# Fitting an antibody to a HicA family toxin

How can an antibody grip a surface where acidic and basic side chains lie close together, beside loops that expose their backbone? Each polar group it buries loses water and needs a new partner. That is the problem posed by this site on a HicA family toxin, part of a toxin-antitoxin system.

Target: MTGTTPEHLSEHHRTTLEQIERHPTSHNLEWHAVLALLEEAADVREEHDGKYIVKLGEERLVLTRPRHKDVDEQMIVDLRHLFTSAGYLPTGE

Starting antibody Fv: VH: QVQLVQSGAEVKKPGASVKVSCKAFGYTFTSSYIHWVRQAPGQGLEWVGWINAFSGSTRYAQKFQGRVTMTRDTSISTAYMELSRLRSDDTAVYYCARRGAGKGQDEDNYWGQGTMVTVSS VL: DIQMTQSPSSVSASVGDRVTIACQASQSIDDDLNWYQQRPGKAPQLLIYKASSLRSGVPSRFSGSGSGTDFTLTINSLQPEDFATYYCQQDESQPRTFGGGTKLEIK

In silico complex, binder last:
């Protein structure tokens, strides 16, 4: 068994995951924090042109590095879906 | 030590349903995905779909959408695949396979012995 | 769907030979390619993941290479136990798809 559950994430990365879960959607979640969480939890490859391919278990997500420090609301929604489908976040309730 | 044990062979008539079980031993069942793959006699491998044993979320190949349902019972470490409205070209060996869910678990790949499902016309 | 084309469909070779099996994807799958060995009457077994990473316990005579669309499985110094059918499988997108297989027969 390997650590795919929240108990196996560092405290810093658990905080980032909580920001992804939070409603209303966070406006100050920085890309570097998201990328660090993804690199701990998932397989992440940067391709050319700032495109990141994220494999978390059987889930796949393609992300583009934002122009600003903070990720936008759509990226947070996509990340929330990814982590929920992979079992890191509750399925809503 | 990791072992997946599948239910026995089934013979079904067209139009019926079949439910194949896959019981897991030797690992934490909820730490993995269970994939289902079938192989018609003398043919290659065909992916049917997967279930996340932790969350219960599923993904199915398009050709099986609407006919396949994958479930699991975490209390007995068992995954299930049910295929409905069977037809003769569903005759195949159905395999379950464990895939690890975490980073660096790409080589965690273990298969059940297979379940022959024969749909007689 | 990503089509996976394997060649040859079968090959006969002698013990000690070097055998190369090709797999081509209809679009880029980066390095998300697995190789499986299936002996007669048995379930498939993973040999290679991420195109070139050898699974623990698999003999070093097996190797994989390639990225993008063109991939190769090589068996150096073929042994009698290598008689099997070999499948490539893309792991990039849904549905997960397999090549048609290559049956390796020992002369």
């Amino acid at each position: 068994m390997t650590g795919t559950t929240p108990e196996h994430l560092s405290e810093h990365h658990r905080t980032t995951l909580e920001q992804i879960e939070r409603h209303p959607t966070s406006h100050n979640l920085e890309w570097h924090a998201v990328l660090a969480l993804l690199e701990e939890a998932a397989d992440v490859r940067e391709e050319h042109d700032g495109k990141y391919i994220v494999k978390l278990g059987e889930e796949r997500l393609v992300l583009t590095r934002p122009r600003h420090k903070d990720v936008d609301e759509q990226m947070i929604v996509d990340l929330r879906h990814l982590f929920t489908s992979a079992g890191y976040l509750p399925t809503g309730e | 030590q990791v072992q997946l044990v599948q239910s026995g062979a089934e013979v079904k008539k067209p139009g019926a349903s079949v439910k194949v079980s896959c019981k897991a031993f030797g690992y934490t069942f909820t730490s993995s995905y269970i994939h289902w793959v079938r192989q018609a006699p003398g043919q290659g491998l065909e992916w049917v779909g997967w279930i996340n044993a932790f969350s219960g979320s599923t993904r199915y190949a398009q050709k099986f959408q609407g006919r396949v349902t994958m479930t699991r019972d975490t209390s007995i470490s068992t995954a299930y695949m049910e295929l409905s409205r069977l037809r003769s070209d569903d005759t195949a060996v159905y395999y379950c396979a464990r895939r690890g869910a975490g980073k660096g678990q790409d080589e965690d790949n273990y298969w059940g012995q297979g379940t022959m499902v024969t749909v007689s016309s | 769907d990503i089509q996976m084309t394997q060649s040859p469909s079968s090959v006969s070779a002698s013990v000690g030979d070097r055998v190369t099996i090709a797999c081509q994807a209809s679009q880029s799958i980066d390095d998300d390619l697995n190789w499986y060995q299936q002996r007669p009457g048995k379930a498939p077994q993973l040999l290679i993941y991420k195109a070139s990473s050898l699974r623990s316990g698999v003999p070093s005579r097996f190797s994989g290479s390639g990225s993008g669309t063109d991939f190769t499985l090589t068996i150096n110094s073929l042994q009698p136990e290598d008689f099997a059918t070999y499948y490539c499988q893309q792991d990039e997108s849904q549905p997960r798809t397999f090549g048609g297989g290559t049956k390796l027969e020992i002369k």

Every structure and binding verdict here comes from computation, not experiment. Antibody residues carry H: (heavy) or L: (light), target residues have no prefix, and numbering is sequential along each chain. Each mutant is built on and compared with the template, the best design so far.

## 1. H:Y33K

H:Tyr33, in CDR-H1, lies against Gly57 and Glu58 and hydrogen-bonds to the Glu58 backbone. Does H:Y33K rate as positive, negative or null for affinity?

Negative, most likely. The mutant cannot be placed reliably on the target. Lysine's charge apparently does not compensate for losing the ring.

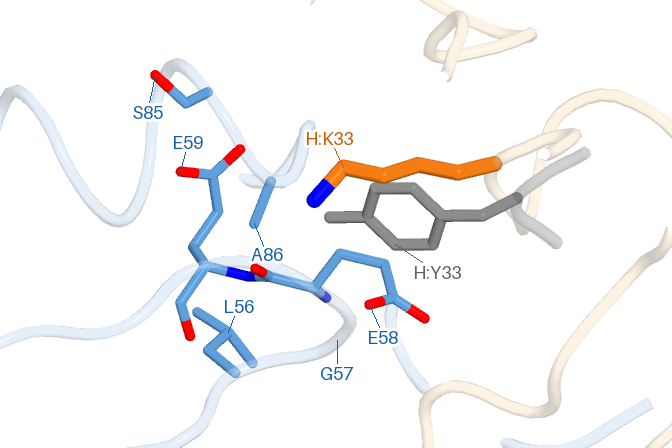
H:Y33K laid onto the template's pose near Gly57 and Glu58, with the old side chain gray, the new one orange and target residues blue. These views use one predicted model apiece and draw its polar contacts as dashes; the text follows the consensus of the predictions, so the two can differ.

## 2. H:S57N

H:Ser57, in CDR-H2, only grazes Glu59 and Ser85. Is H:S57N neutral as far as binding goes?

Yes, it is predicted to be about neutral. Asparagine merely brushes Ser85, suggesting a peripheral position, and the template keeps serine.

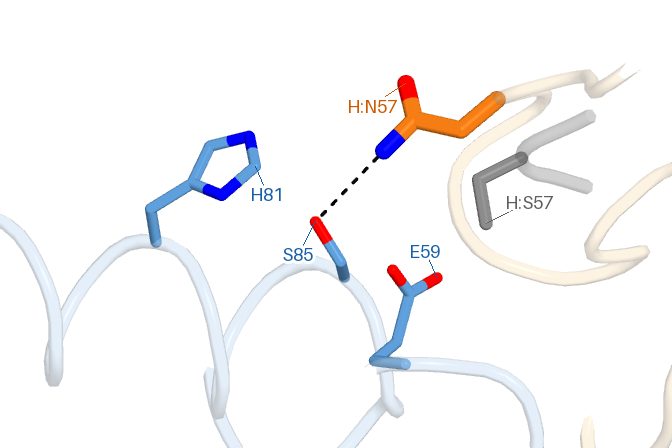
H:S57N near Glu59, His81 and Ser85.

## 3. H:N52S

H:Asn52, in CDR-H2, makes faint contact with Ser85, Ala86 and Gly87. Does H:N52S improve binding?

Yes, in the prediction, and the swap joins the template. Serine hydrogen-bonds to the Ser85 backbone, H:Tyr33 gains hydrogen bonds to Ser85, and H:Ser55 settles against Thr84. The smaller side chain probably lets this helix end come closer.

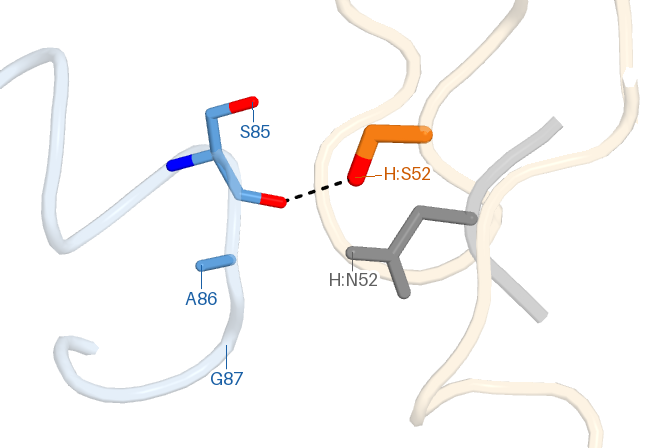
H:N52S beside Ser85, Ala86 and Gly87.

## 4. L:D91S

L:Asp91, in CDR-L3, holds Arg60 through a salt bridge and a backbone hydrogen bond, but sits near the like-charged Glu58. Is binding diminished in the L:D91S mutant?

Yes, predicted binding is diminished. Serine finds no lasting contact, although L:Glu92 now pairs with Arg60. Aspartate's attraction to Arg60 seems to outweigh its repulsion from Glu58.

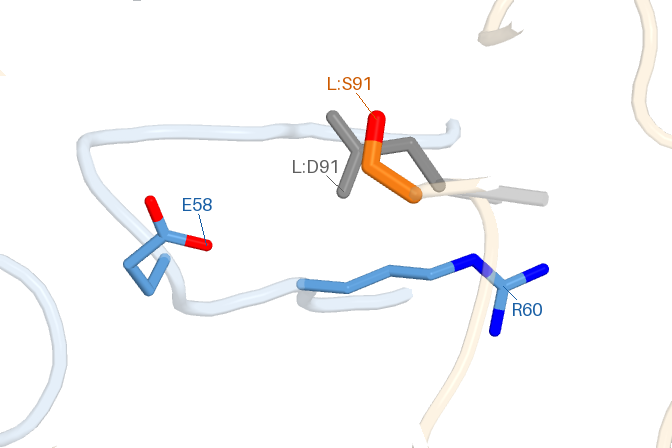
L:D91S with Glu58 and Arg60.

## 5. H:G102Y

H:Gly102, in CDR-H3, scarcely reaches Thr4. Is H:G102Y positive, negative or null for affinity?

Strongly positive, by computation, and it is carried forward. Tyrosine nestles against Thr5, Pro6 and Tyr88 and hydrogen-bonds to the Ala86 backbone. Its ring likely covers surface that glycine leaves bare.

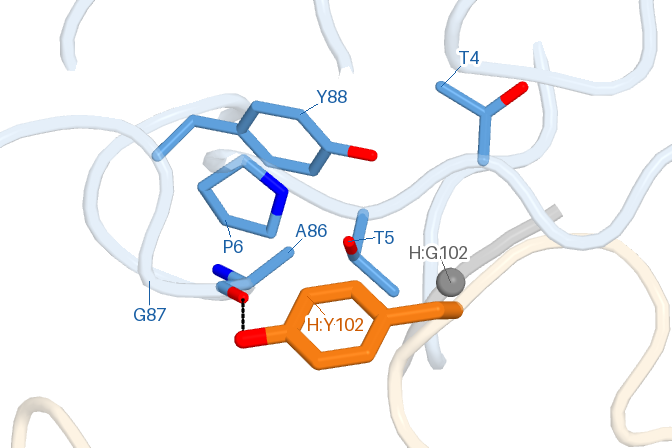
H:G102Y among Thr5, Pro6, Ala86 and Tyr88.

## 6. L:Q94K

L:Gln94, in CDR-L3, hydrogen-bonds to the Glu58 backbone. Is L:Q94K a neutral change?

No, it is predicted to be highly detrimental. Lysine has no stable partner, and H:Arg59 loses its salt bridge to Glu59. A neutral amide may suit this backbone better than another positive charge.

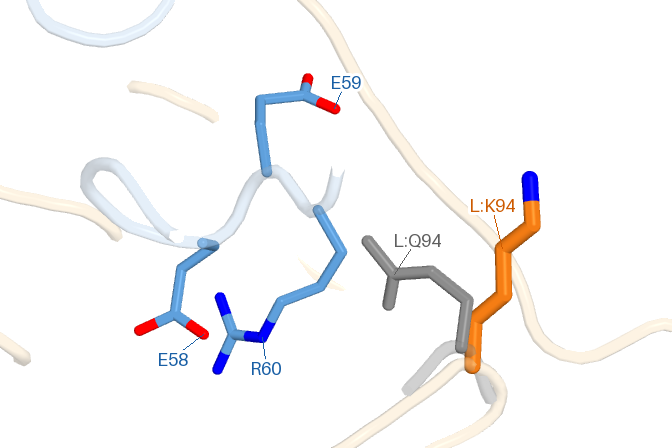
L:Q94K near Glu58, Glu59 and Arg60.

## 7. H:Y33A

H:Tyr33 now rests on Gly57, Glu58 and Ala86, with hydrogen bonds to Ser85 and Ala86. Does H:Y33A improve binding?

No, it makes modelled binding much worse. Alanine retains only the contact with Glu58. Tyrosine appears to tie two target segments together with its ring and hydroxyl, which neither alanine nor lysine offers.

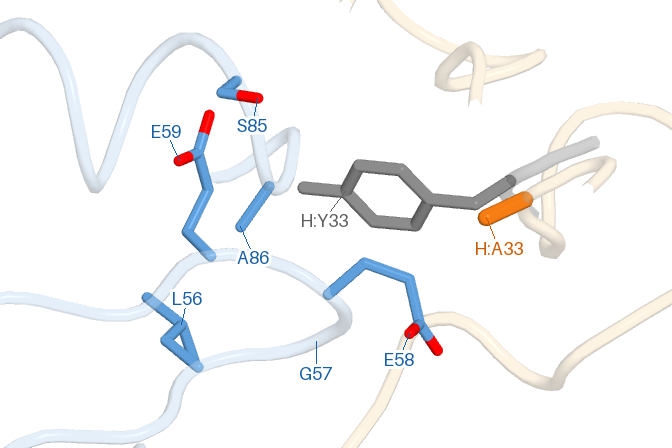
H:Y33A with Gly57, Glu58, Ser85 and Ala86.

## 8. H:H35Y

H:His35, in CDR-H1, touches and hydrogen-bonds to Glu58. Is binding diminished with H:H35Y?

Yes, greatly, according to the prediction. Tyrosine keeps both interactions, but H:Tyr33 trades its hydrogen bonds with Ser85 and Ala86 for the Glu58 backbone. The larger ring probably disturbs its neighbour's fit.

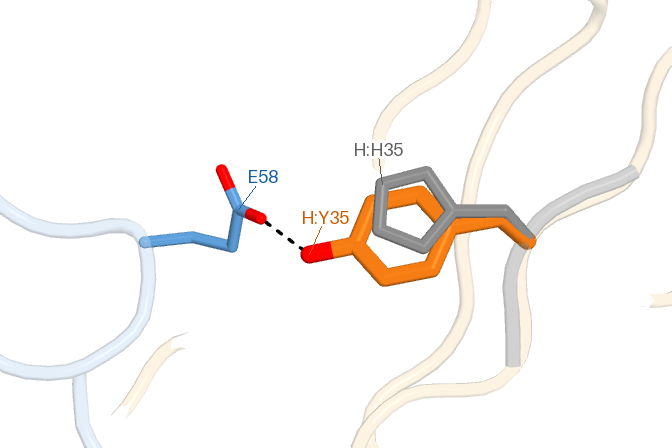
H:H35Y at Glu58, with the template laid onto the mutant's pose.

## 9. H:Y102F/L:S93F

H:Tyr102 covers Thr5, Pro6 and Tyr88 and hydrogen-bonds to the Ala86 backbone, while L:Ser93, in CDR-L3, skims Arg60. Does H:Y102F/L:S93F rate as positive, negative or null for affinity?

Positive is the prediction, and both swaps enter the template. H:Phe102 keeps the packing without the hydrogen bond, and L:Phe93 makes no persistent contact. Elsewhere, H:Ala101 meets Ala86, H:Lys103 meets Gly3, and L:Lys50 pairs with Asp43. The hydroxyl looks dispensable, but neither swap can be credited alone.

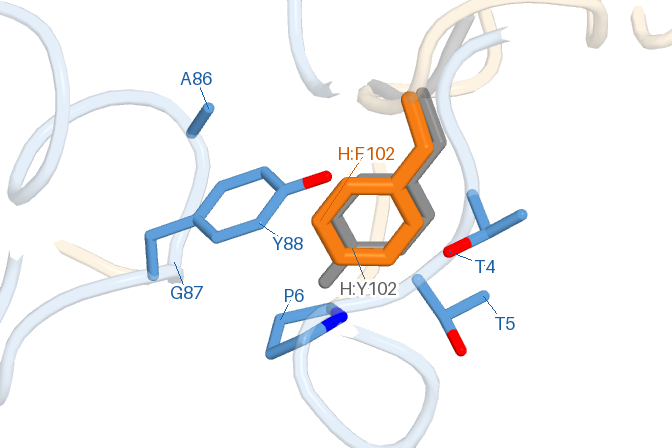
H:Y102F with Thr5, Pro6 and Tyr88.

## 10. H:F54R

H:Phe54, in CDR-H2, lies across Gly87, Leu89, Pro90 and Thr91. Is H:F54R neutral for binding?

No, the computed loss is large. Of those contacts, arginine keeps only Gly87. This largely nonpolar stretch presumably prefers a ring to a flexible, charged chain.

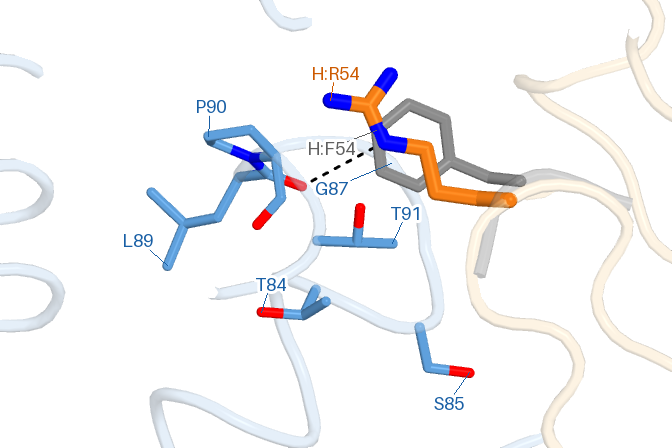
H:F54R beside Gly87, Leu89, Pro90 and Thr91.

## 11. H:R99H/L:K50Q

In this template H:Arg99, in CDR-H3, just grazes Glu58. L:Lys50, in CDR-L2, pairs with Asp43 near the like-charged Lys55. Does H:R99H/L:K50Q improve binding?

No, predicted binding is far worse. Histidine still grazes Glu58, and glutamine forfeits the salt bridge. CDR-H3 gains contact with Leu56 and Gly57, but H:Tyr33 releases Ala86 and H:Ser55 leaves Thr84. Either swap could be responsible.

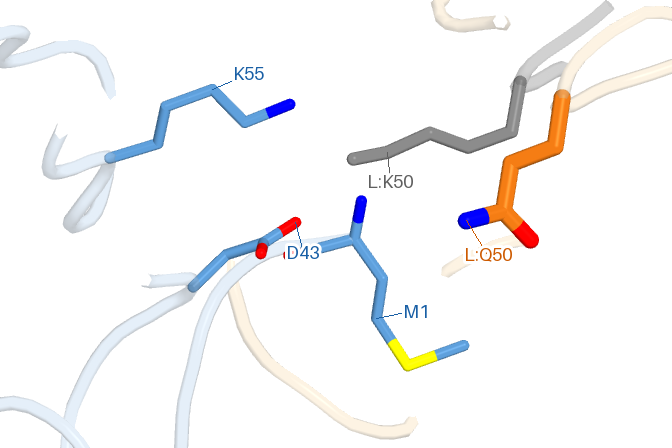
L:K50Q near Asp43 and Lys55.

## 12. H:W50Y/L:F93D

H:Trp50, in CDR-H2, presses against Glu58 and Glu59, while L:Phe93 has no regular partner. Is binding diminished in the H:W50Y/L:F93D mutant?

Yes, it is expected to weaken. Yet H:Tyr50 hydrogen-bonds to Glu59 and the Glu58 backbone, and L:Asp93 forms a salt bridge with Arg60. These gains do not explain the result. Losing tryptophan's broad face may matter, but the swaps are not tested separately.

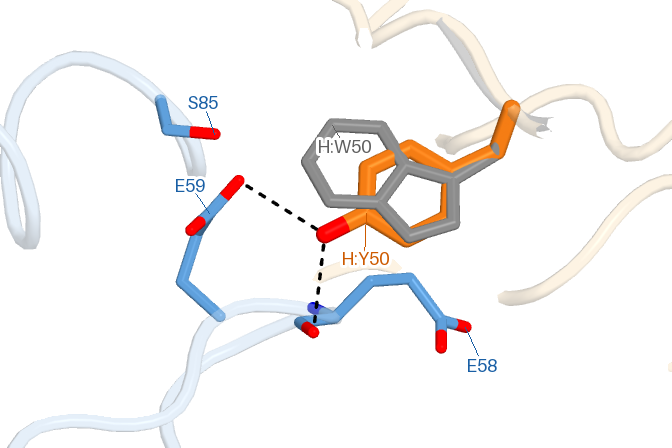
H:W50Y with Glu58, Glu59 and Ser85.

## 13. H:Y33R

H:Tyr33 still links Gly57 and Glu58 with Ser85 and Ala86. Is H:Y33R positive, negative or null for affinity?

Strongly negative, by prediction. As with lysine, no trustworthy bound structure emerges. The nearby Glu58 might seem to invite a cation, but tyrosine's shape apparently counts for more.

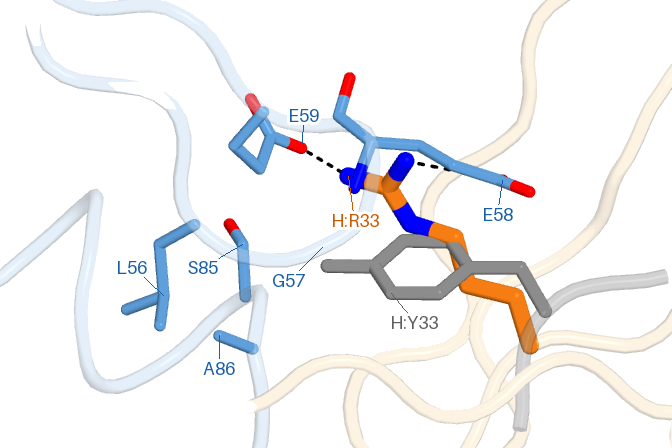
H:Y33R laid onto the template's pose near Gly57, Glu58, Ser85 and Ala86.

## 14. L:D32Y/L:R96L

L:Asp32, in CDR-L1, forms a salt bridge with Lys55. L:Arg96, in CDR-L3, forms one with Glu58 and hydrogen-bonds to its backbone. Is L:D32Y/L:R96L a neutral change?

No, it is modelled as detrimental. Tyrosine leans on Lys55, leucine hardly reaches Arg60, and L:Lys50 loses Asp43. Packing seems a poor substitute for these charge pairs, though each swap's share is unknown.

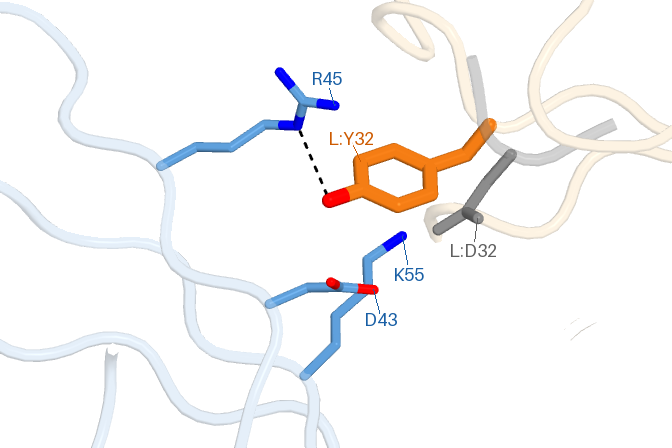
L:D32Y near Asp43, Arg45 and Lys55.

## 15. H:S52D/L:D32Y

H:Ser52 hydrogen-bonds to the Ser85 backbone, and L:Asp32 pairs with Lys55. Does H:S52D/L:D32Y improve binding?

No, computed binding is much worse, with no dependable pose to inspect. Aspartate cannot donate serine's hydrogen bond, which may contribute, but L:D32Y could share the blame.

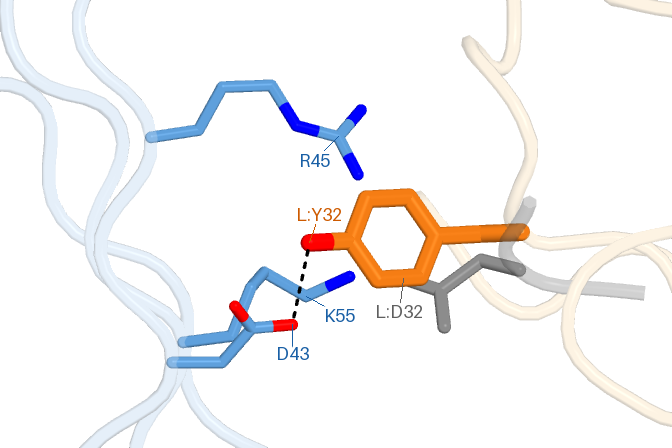
L:D32Y with Asp43, Arg45 and Lys55.

## 16. H:S52T

H:S52T adds a methyl group beside the hydroxyl that engages the Ser85 backbone. Is binding diminished in this mutant?

Yes, the predicted drop is large. Threonine keeps the hydrogen bond and presses on Ser85, but H:Tyr33 loses Ala86 and H:Ser55 loses Thr84. As with asparagine, extra bulk probably holds the helix end away.

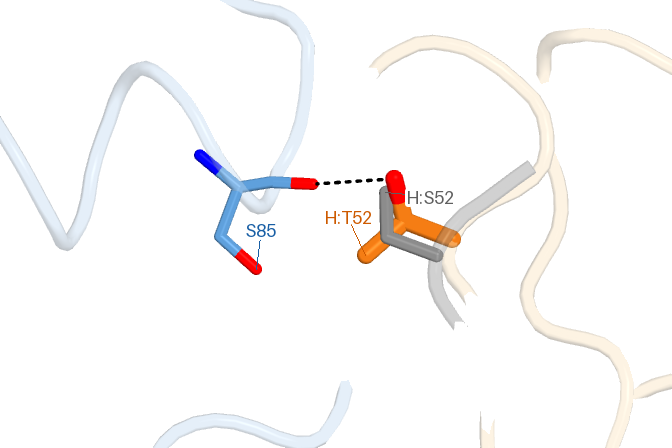
H:S52T beside Ser85.

## What this target wants

The best design is mutant 9, which carries H:N52S/H:G102F/L:S93F relative to the start and is predicted, with a confidently modelled interface, to bind far better.

Its sequence: VH: QVQLVQSGAEVKKPGASVKVSCKAFGYTFTSSYIHWVRQAPGQGLEWVGWISAFSGSTRYAQKFQGRVTMTRDTSISTAYMELSRLRSDDTAVYYCARRGAFKGQDEDNYWGQGTMVTVSS VL: DIQMTQSPSSVSASVGDRVTIACQASQSIDDDLNWYQQRPGKAPQLLIYKASSLRSGVPSRFSGSGSGTDFTLTINSLQPEDFATYYCQQDEFQPRTFGGGTKLEIK

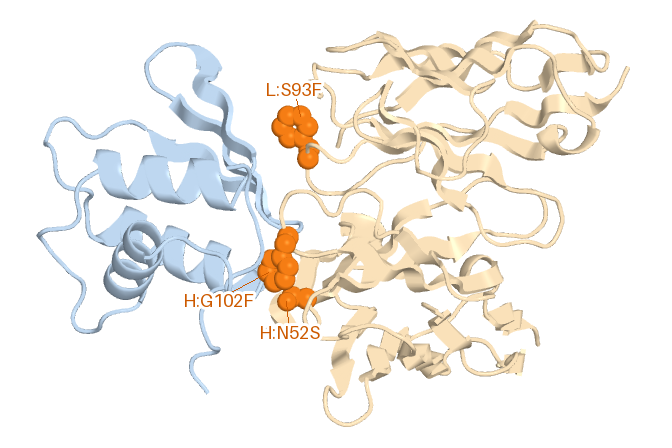
The whole final complex, with the target pale blue, the binder pale orange and side chains that differ from the start as orange spheres.

The predictions favor aromatic rings on the target's loops: H:Tyr33 spanning Gly57 and Glu58 to Ser85 and Ala86, H:Phe54 along Gly87 and Leu89 to Thr91, and phenylalanine or tyrosine at H:102 against Thr5, Pro6 and Tyr88. Beside Ser85, they favor a small, unbranched serine at H:52.

Around Glu58 and Arg60, they favor keeping H:His35, L:Gln94 and L:Asp91. Support for H:Trp50, H:Arg99 and the charge partners L:Asp32, L:Lys50 and L:Arg96 is less direct, since it comes only from paired swaps.

They disfavor cations at H:33, H:54 and L:94, trimming H:33 to alanine, and added bulk at H:35 or H:52, where a swap can keep its own hydrogen bond while its neighbours lose their hold.